The target is the bacterial heat shock protein Hsp20.

Target sequence: MYLSRVMQILINSENGIYQKNIWQPSADIYRIEQGWLVKLDLAGVRSEDIHLSVRGQHLIIQGLRRDWIVETGQQYYSMEIAYNRFKRVIELPTHLEHARITTEYRDGMLLIWLKTAPKGGL

Starting minibinder sequence: HNHHNEEFDEEEFEEIEEILPYLFGLLKILRAIQRVVFDKEKELREELEEVEEGSEEAEILKEKIAEKEAILDYLDYRIDVVTNQMRILKRLQ

Structure prediction before any mutation:
Amino acid sequence: MYLSRVMQILINSENGIYQKNIWQPSADIYRIEQGWLVKLDLAGVRSEDIHLSVRGQHLIIQGLRRDWIVETGQQYYSMEIAYNRFKRVIELPTHLEHARITTEYRDGMLLIWLKTAPKGGL
Amino acid sequence: HNHHNEEFDEEEFEEIEEILPYLFGLLKILRAIQRVVFDKEKELREELEEVEEGSEEAEILKEKIAEKEAILDYLDYRIDVVTNQMRILKRLQ
């Protein structure tokens, strides 16, 4: 049975040259009075699709950037935006499980304040 | 046009033009399923937050979440494959 060159290309695209296109959101981390500010670029992500958790020294941000299609009959030409599940794990040099966490989401930017109580009576 | 060793004939270009719309349709279907499964997992995580840690109810919910994660992992893979195939074929045109 003969496969066309086009079909051979499609079949072979899975054979080890596959490069995973996983979105890892960019982040800035700032030390602030009594804690940390983490700022993430989550452009295009709805706030309700963001899940935030802490484990030990790790802050975990995960969710889904949805691709909404508003036009019937759209045809593919070029697609570069990663509409994938995302996960970012940020390690800070302190335990976070007792930190007071507050967030703000505006214009696709997620701000996370992690306020840690100082030990020793300060 | 390209004058090197790359020789795609008219039938091969027509095949690409026929395949690309099917790949795009498949991508839309895969993403629709992904959204449904993602939303279901989100509901399960909200339920887990409302039950006692270490309870039998919490362990049952964790198992259901793990099942959704496995499906989402497979969908991530299939979406990446289809997306890459579309990019490869478009470059050949």
């Amino acid at each position: 049975m003969y496969l066309s060159r086009v079909m051979q290309i499609l079949i072979n695209s899975e054979n080890g040259i596959y490069q995973k296109n996983i979105w890892q959101p960019s982040a800035d981390i700032y030390r602030i009075e009594q804690g940390w500010l983490v700022k993430l670029d989550l452009a295009g992500v709805r706030s309700e699709d963001i899940h935030l958790s802490v484990r030990g020294q790790h802050l975990i941000i995960q969710g889904l950037r949805r691709d909404w299609i508003v036009e019937t009959g759209q045809q593919y030409y070029s697609m570069e935006i990663a509409y994938n599940r995302f996960k970012r794990v940020i390690e800070l040099p302190t335990h976070l499980e007792h930190a007071r966490i507050t967030t703000e989401y505006r214009d696709g930017m997620l701000l996370i304040w992690l306020k840690t109580a100082p030990k020793g009576g300060l | 046009h390209n004058h090197h060793n790359e020789e795609f004939d008219e039938e091969e270009f027509e095949e690409i033009e026929e395949i690309l719309p099917y790949l795009f349709g498949l991508l839309k279907i895969l993403r629709a399923i992904q959204r449904v499964v993602f939303d279901k997992e989100k509901e399960l995580r909200e339920e887990l937050e409302e039950v006692e840690e270490g309870s039998e109810e919490a362990e049952i919910l964790k198992e259901k979440i793990a099942e959704k994660e496995a499906i989402l992992d497979y969908l991530d893979y299939r979406i990446d494959v289809v997306t890459n195939q579309m990019r490869i074929l478009k470059r050949l045109q």

All structures and binding effects here are computed predictions, not experimental measurements.

The binder's Leu72, in helix 2, packs against the target's Arg85. If the starting design, our first parent sequence, acquires L72Y, which way does predicted binding move? Sharply downward. The mutant has no reliable pose, so its contacts cannot be read, but a bulky, rigid tyrosine may not fit where leucine does.

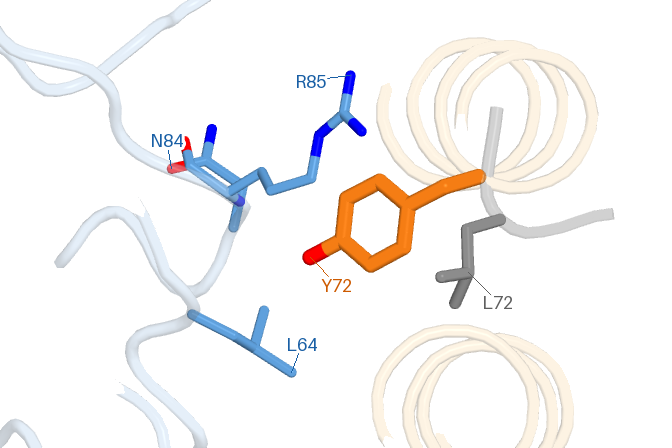
L72Y near the target's Leu64, Asn84 and Arg85, with the old side chain gray, the new one orange and target residues blue. Here and below, any dashes link polar atoms that lie close in one sampled model; only those that persist from model to model count as bonds in the text.

Is E12I, which replaces a helix 1 glutamate salt-bridged to the target's Arg5, a neutral change? Yes, it is predicted to be. Ile12 packs against Arg5, and the binder's Ile19 and Leu89 reach the target's Val6. Nonpolar contact may make up for the lost charge pair.

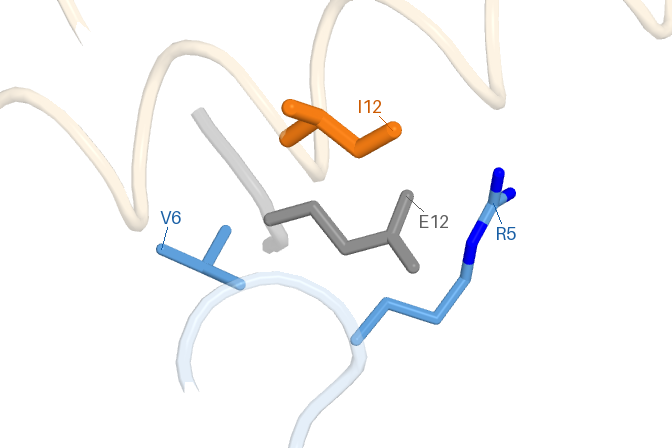
E12I beside the target's Arg5 and Val6.

In binder helix 1, Leu23 grazes the target's Leu10, while Phe38 rests on the target's Asp49, Gly63 and Leu64. How does L23E/F38L change binding? It severely erodes predicted binding, and no dependable pose emerges. Shrinking the ring could leave a gap, and an acid near Leu10 could be costly, but the effects cannot be separated.

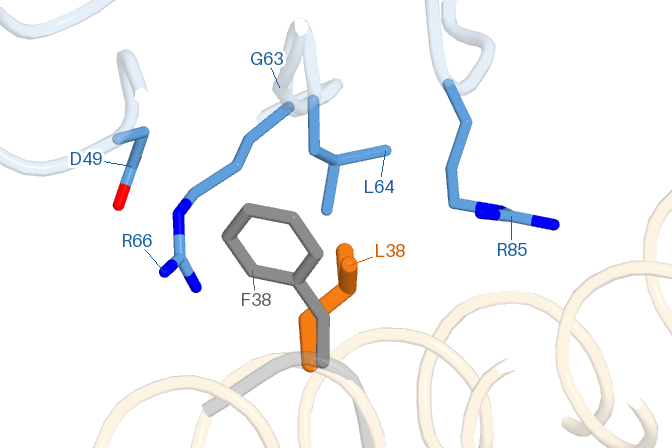
F38L, with the mutant overlaid on the parent's pose, near the target's Asp49, Gly63 and Leu64.

The binder's Lys42 pairs with the target's Asp49 and hydrogen-bonds to the Glu48 backbone, but lies near the target's positive Arg46 and Arg66. The binder's Arg87 bonds to the backbone of target Met79. Is K42S/R87Q an improvement or a regression? Neither, as modelled. Ser42 hydrogen-bonds to the target's His51, and Gln87 only brushes its Tyr76 and Met79. The new bond and reduced repulsion may offset the losses.

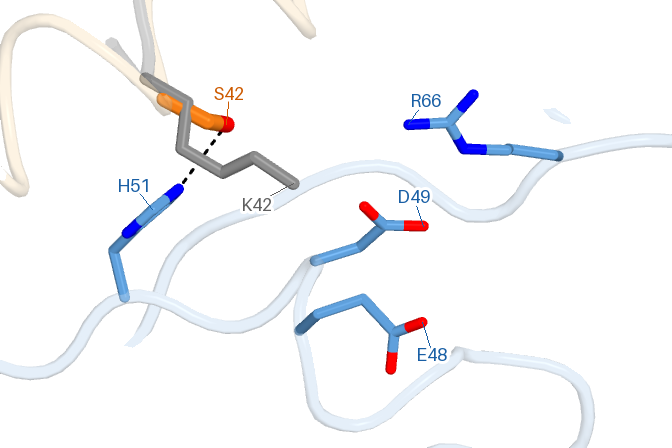
K42S among the target's Glu48, Asp49, His51 and Arg66.

Arg35, in binder helix 1, lies against the target's Arg66, positive beside positive. Is R35D affinity-enhancing, affinity-reducing or affinity-neutral? Affinity-enhancing, by prediction, and this mutant becomes the parent sequence. Asp35 still packs against Arg66, and exchanging a like charge for an opposite one is the probable benefit.

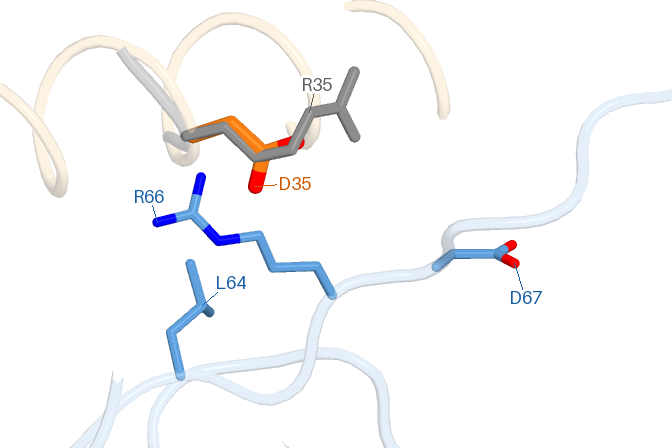
R35D near the target's Leu64, Arg66 and Asp67.

The binder's Asn84, in helix 2, makes glancing contact with the target's Ser13. Does N84H weaken or strengthen the association? It is expected to do neither. His84 lies against the target's Tyr18, a ring contact that apparently adds little, so the parent stays.

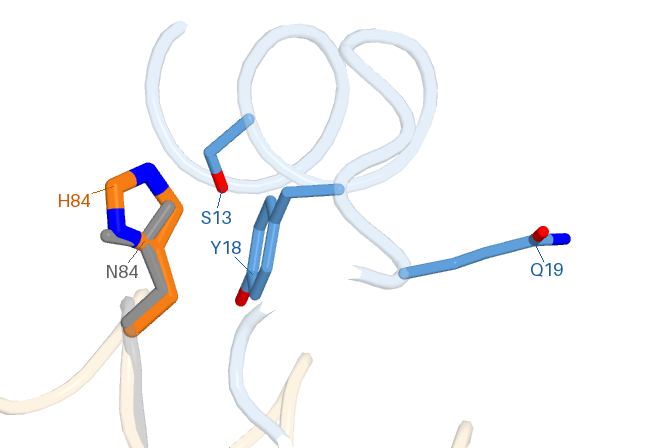
N84H near the target's Ser13, Tyr18 and Gln19.

Also in helix 2, the binder's Asp76 is salt-bridged to the target's Arg85, and the binder's Gln85 packs on target Leu10 and bonds to its backbone. Where would D76E/Q85R move binding? Probably nowhere, according to the prediction. Glu76 keeps the salt bridge and also touches the target's Asn84. The binder's new Arg85 trades the backbone bond for a salt bridge to target Glu14, plausibly an even exchange.

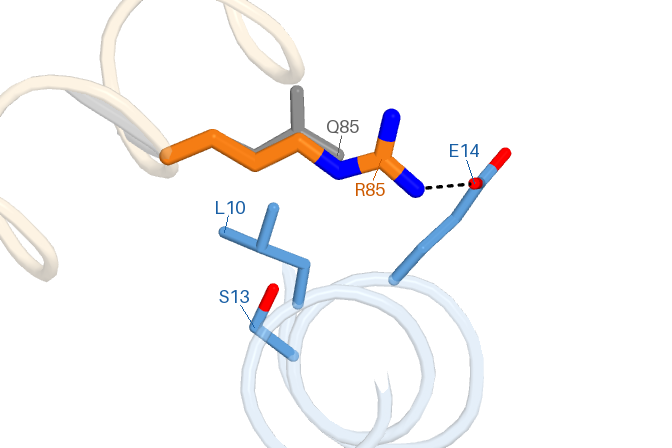
Q85R beside the target's Leu10, Ser13 and Glu14.

In helix 1, the binder's Arg31 pairs with the target's Asp67 and leans on its Tyr83. The binder's Asp39 pairs with the target's Arg66, though close to its Asp49. Is R31V/D39W neutral for binding? No, it is predicted to be strongly detrimental. Val31 has no lasting target contact, Trp39 packs on the target's Glu48 and Arg66, and the binder's Lys42 loses its bridge to Asp49. Dismantling this charge network probably costs more than the ring repays, though neither replacement can be blamed alone.

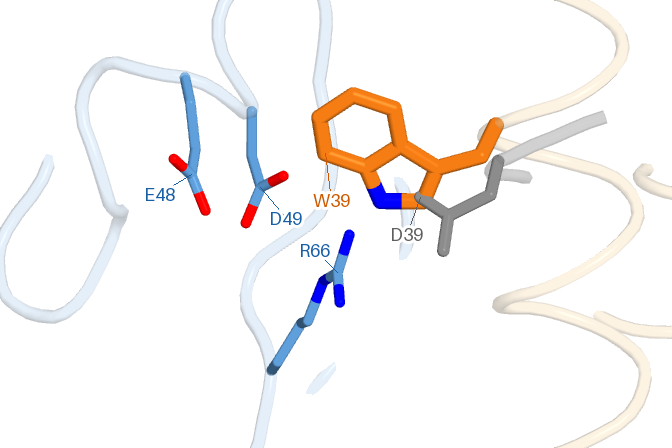
D39W among the target's Glu48, Asp49 and Arg66.

The binder's Ile16, in helix 1, packs against the target's Val6. What does I16L do to binding? It leaves predicted binding as is. Leu16 hardly reaches Val6, and other contacts reshuffle: the binder's Leu23 gains the target's Leu10 while its Leu89 lets go. These small shifts seem to cancel.

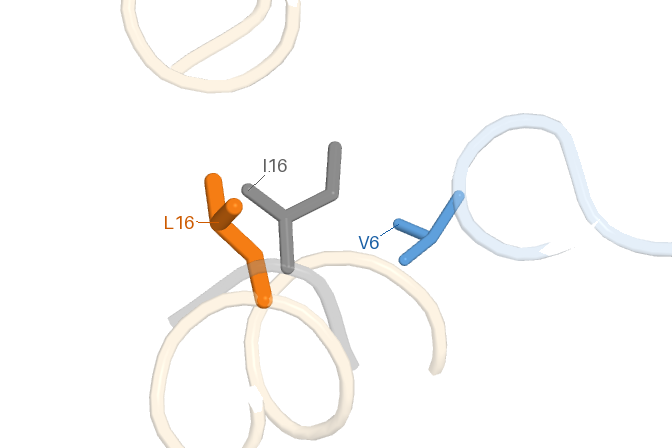
I16L beside the target's Val6.

The binder's Glu15 hydrogen-bonds to the target's Ser4 and touches its Val6, while the binder's Arg78 pairs with target Glu14. Is E15N/R78I an improvement or a regression? Neither, since it is modelled on par with the parent. Both new residues lack stable target contact, and the pose shifts. The binder's Phe8 leaves the target's Arg5, Val6 and Ile9, while its Phe38 gains target Arg85. The contacts do not explain why so much loss is tolerated.

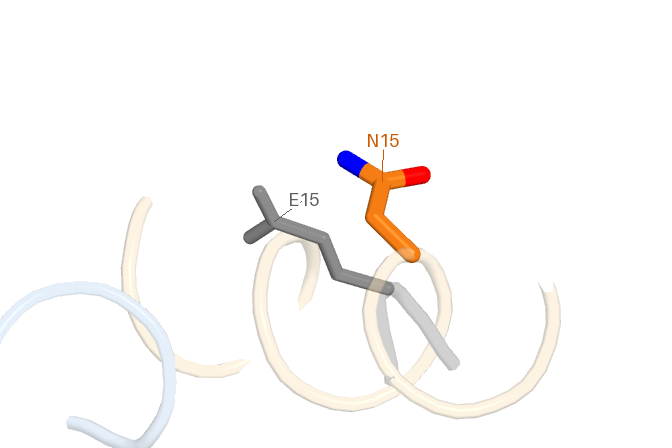
E15N, with the parent binder overlaid on the mutant's pose and no target residue close enough to draw.

The binder's Leu23 sits at the fringe of the target's Leu10. Does L23Y enhance affinity, reduce it or leave it alone? The prediction is affinity-neutral. Tyr23 packs against Leu10, but the binder's Ile19 loses that contact and its Asp80 loses a bond to the backbone of target Asn21. The larger side chain seems to redistribute contact without adding grip.

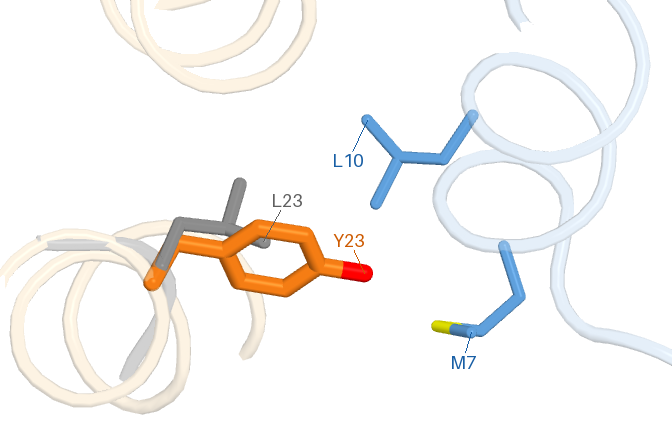
L23Y near the target's Met7 and Leu10.

Gln34, in binder helix 1, rests on the target's Leu64, and Glu69, in helix 2, is salt-bridged to the target's Arg85. Does Q34K/E69N weaken or strengthen the association? It weakens it in the prediction. Lys34 gives up Leu64 for a hydrogen bond to the backbone of target Tyr83, and Asn69 holds Arg85 by a hydrogen bond only. Lost packing, a lost charge pair or added positive charge near that arginine could each be responsible.

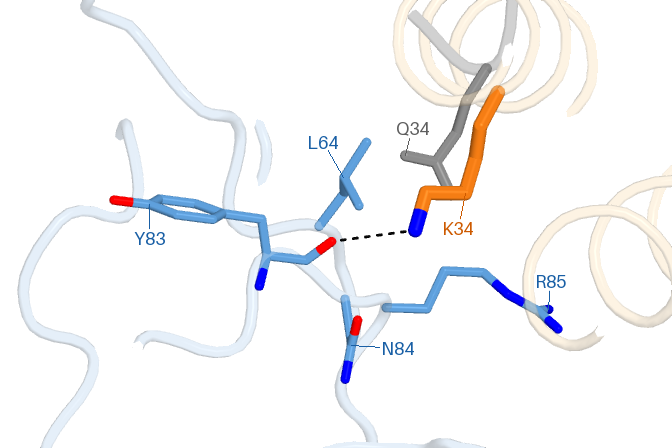
Q34K near the target's Leu64, Tyr83, Asn84 and Arg85.

The binder's Phe24, in helix 1, lies across the target's Gln74, Gln75, Tyr76 and Met79. If the parent sequence acquires F24Y, which way does binding go? Most likely it stays flat, as computed. Tyr24 preserves the packing and adds a hydrogen bond to Gln74. Such a bond may gain little because water can satisfy both groups when they are apart.

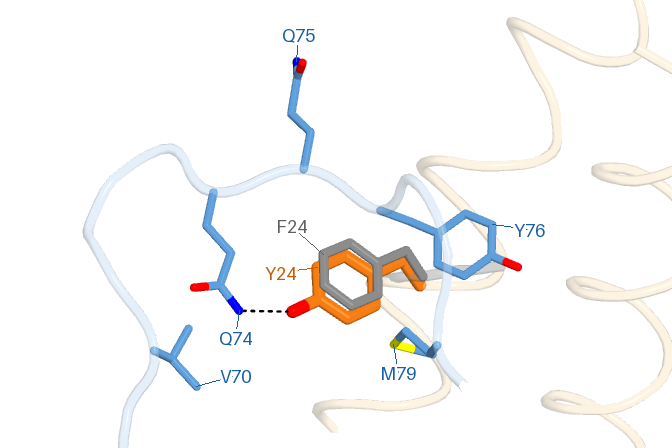
F24Y against the target's Gln74, Gln75, Tyr76 and Met79.

Is L23K, which puts a positive charge where the binder's leucine skims the target's Leu10, a neutral change? Yes, predicted binding holds level. Lys23 also just skims Leu10, and the binder's Ile19 loses contact with it. Since both tyrosine and lysine are tolerated, position 23 looks peripheral. That casts some suspicion on F38L in L23E/F38L, although glutamate alone remains untested.

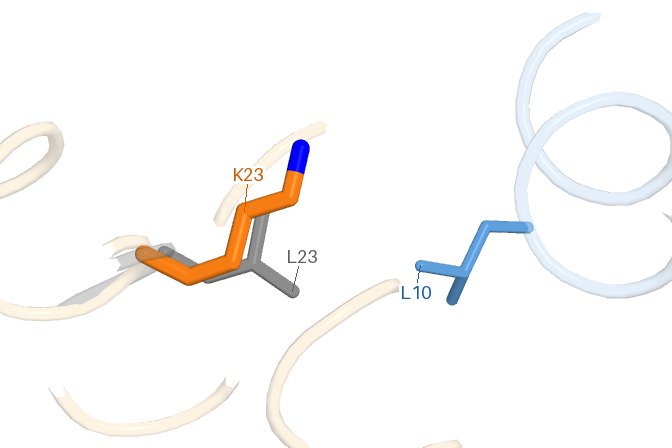
L23K beside the target's Leu10.

Phe8, in the binder's N-terminal loop, packs on the target's Arg5, Val6 and Ile9, whereas Thr83, in binder helix 2, has no consistent target contact. How does F8I/T83I affect binding? It boosts predicted binding, and this mutant becomes the parent sequence. Ile8 only grazes the target's Arg5, and Ile83 its Asn21. The binder's Leu27 gains target Met79 as Phe24 leaves it, and the binder's Arg45 reaches target His51. These contacts do not readily explain the gain. Subtle repacking is possible, but neither replacement can be credited alone.

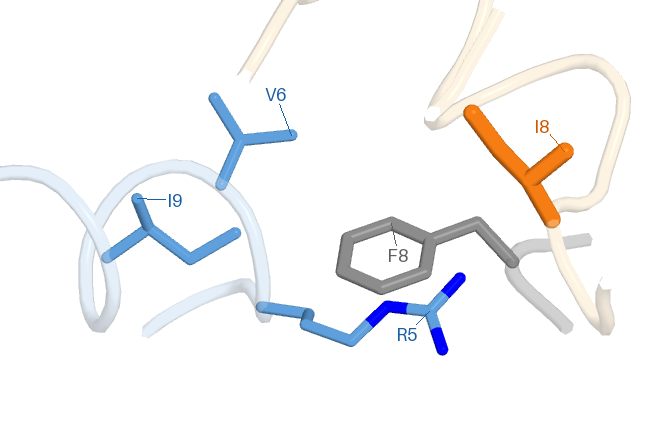
F8I near the target's Arg5, Val6 and Ile9.

The binder's Glu46, in helix 1, makes no persistent contact with the target. Is E46K an improvement or a regression? Neither, by prediction. Lys46 also stays clear of the target, which probably makes its charge unimportant. A distant hydrogen bond between the binder's Gln85 and the target's Ser13 disappears without evident cost.

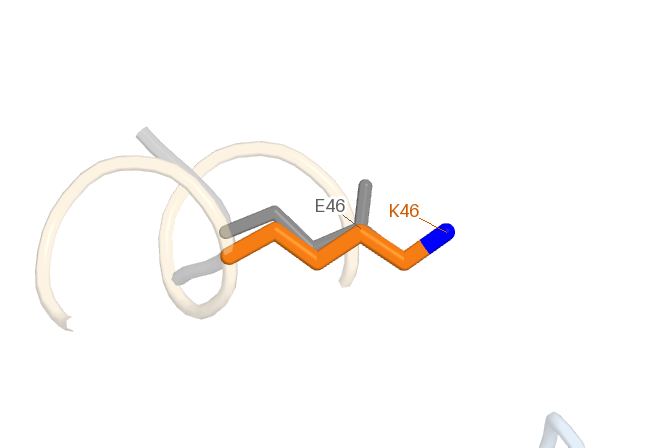
E46K, with no target residue near enough to be shown.

In the current parent, the binder's Asn84 bonds to the backbone of target Gln19. The binder's Gln85 packs on and hydrogen-bonds to both Ser13 and, through its backbone, Leu10 of the target. Is N84H/Q85R affinity-enhancing, affinity-reducing or affinity-neutral? Affinity-neutral, as modelled. His84 packs against the target's Ser13 and Ile17, while the binder's Arg85 keeps Leu10 and pairs with target Glu14. As in the earlier mutants carrying these replacements, new contacts seem merely to substitute for old ones.

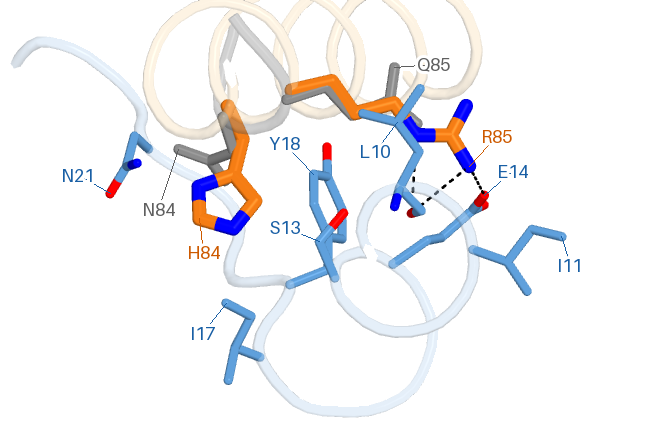
N84H/Q85R near the target's Leu10, Ser13, Glu14 and Ile17.

The best design overall carries F8I/R35D/T83I and is predicted to bind far better than the starting design. Its interface is modelled with confidence, and in it the binder's Asp35 forms a salt bridge with the target's Arg66.

Final sequence: HNHHNEEIDEEEFEEIEEILPYLFGLLKILRAIQDVVFDKEKELREELEEVEEGSEEAEILKEKIAEKEAILDYLDYRIDVVINQMRILKRLQ

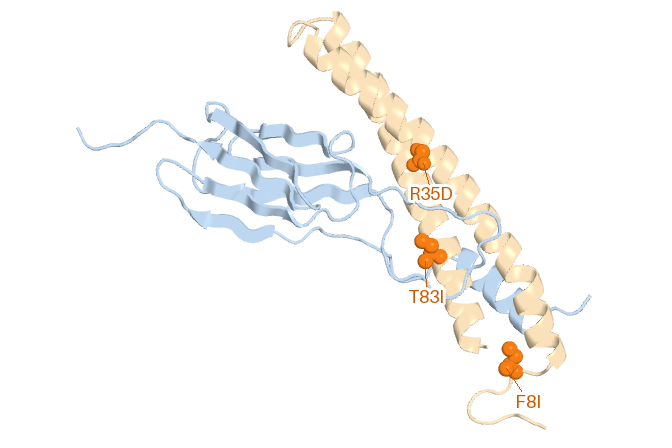
The final complex, with the target pale blue, the binder pale orange and side chains that differ from the start as orange spheres.

What does this target want from a binder? The predictions favor acids facing its arginines: binder Asp35 and Asp39 at Arg66, and binder Glu69, Asp73 and Asp76 at Arg85. The clearest evidence is at position 35, where a lone switch from arginine to aspartate helps. They also favor keeping the binder's Arg31 opposite target Asp67, Gln34 and Phe38 on target Leu64, and Leu72 on target Arg85. Of these, only Leu72 is tested alone.

Elsewhere, the models favor nonpolar side chains at binder positions 16, 19, 88 and 89 against the target's Val6, Ile9 and Leu10. An aromatic ring at 24, with Leu27 and Met86, covers the target loop from Gln74 to Met79. Isoleucines at 8 and 83 are favored as a pair, while positions 12, 23, 46, 84 and 85 accept varied chemistry without predicted gain.

The predictions argue against a positive charge at 35, a bulky ring at 72, and combined replacements that strip charge pairs or packing around the target's Leu64, Arg66, Asp67 and Arg85.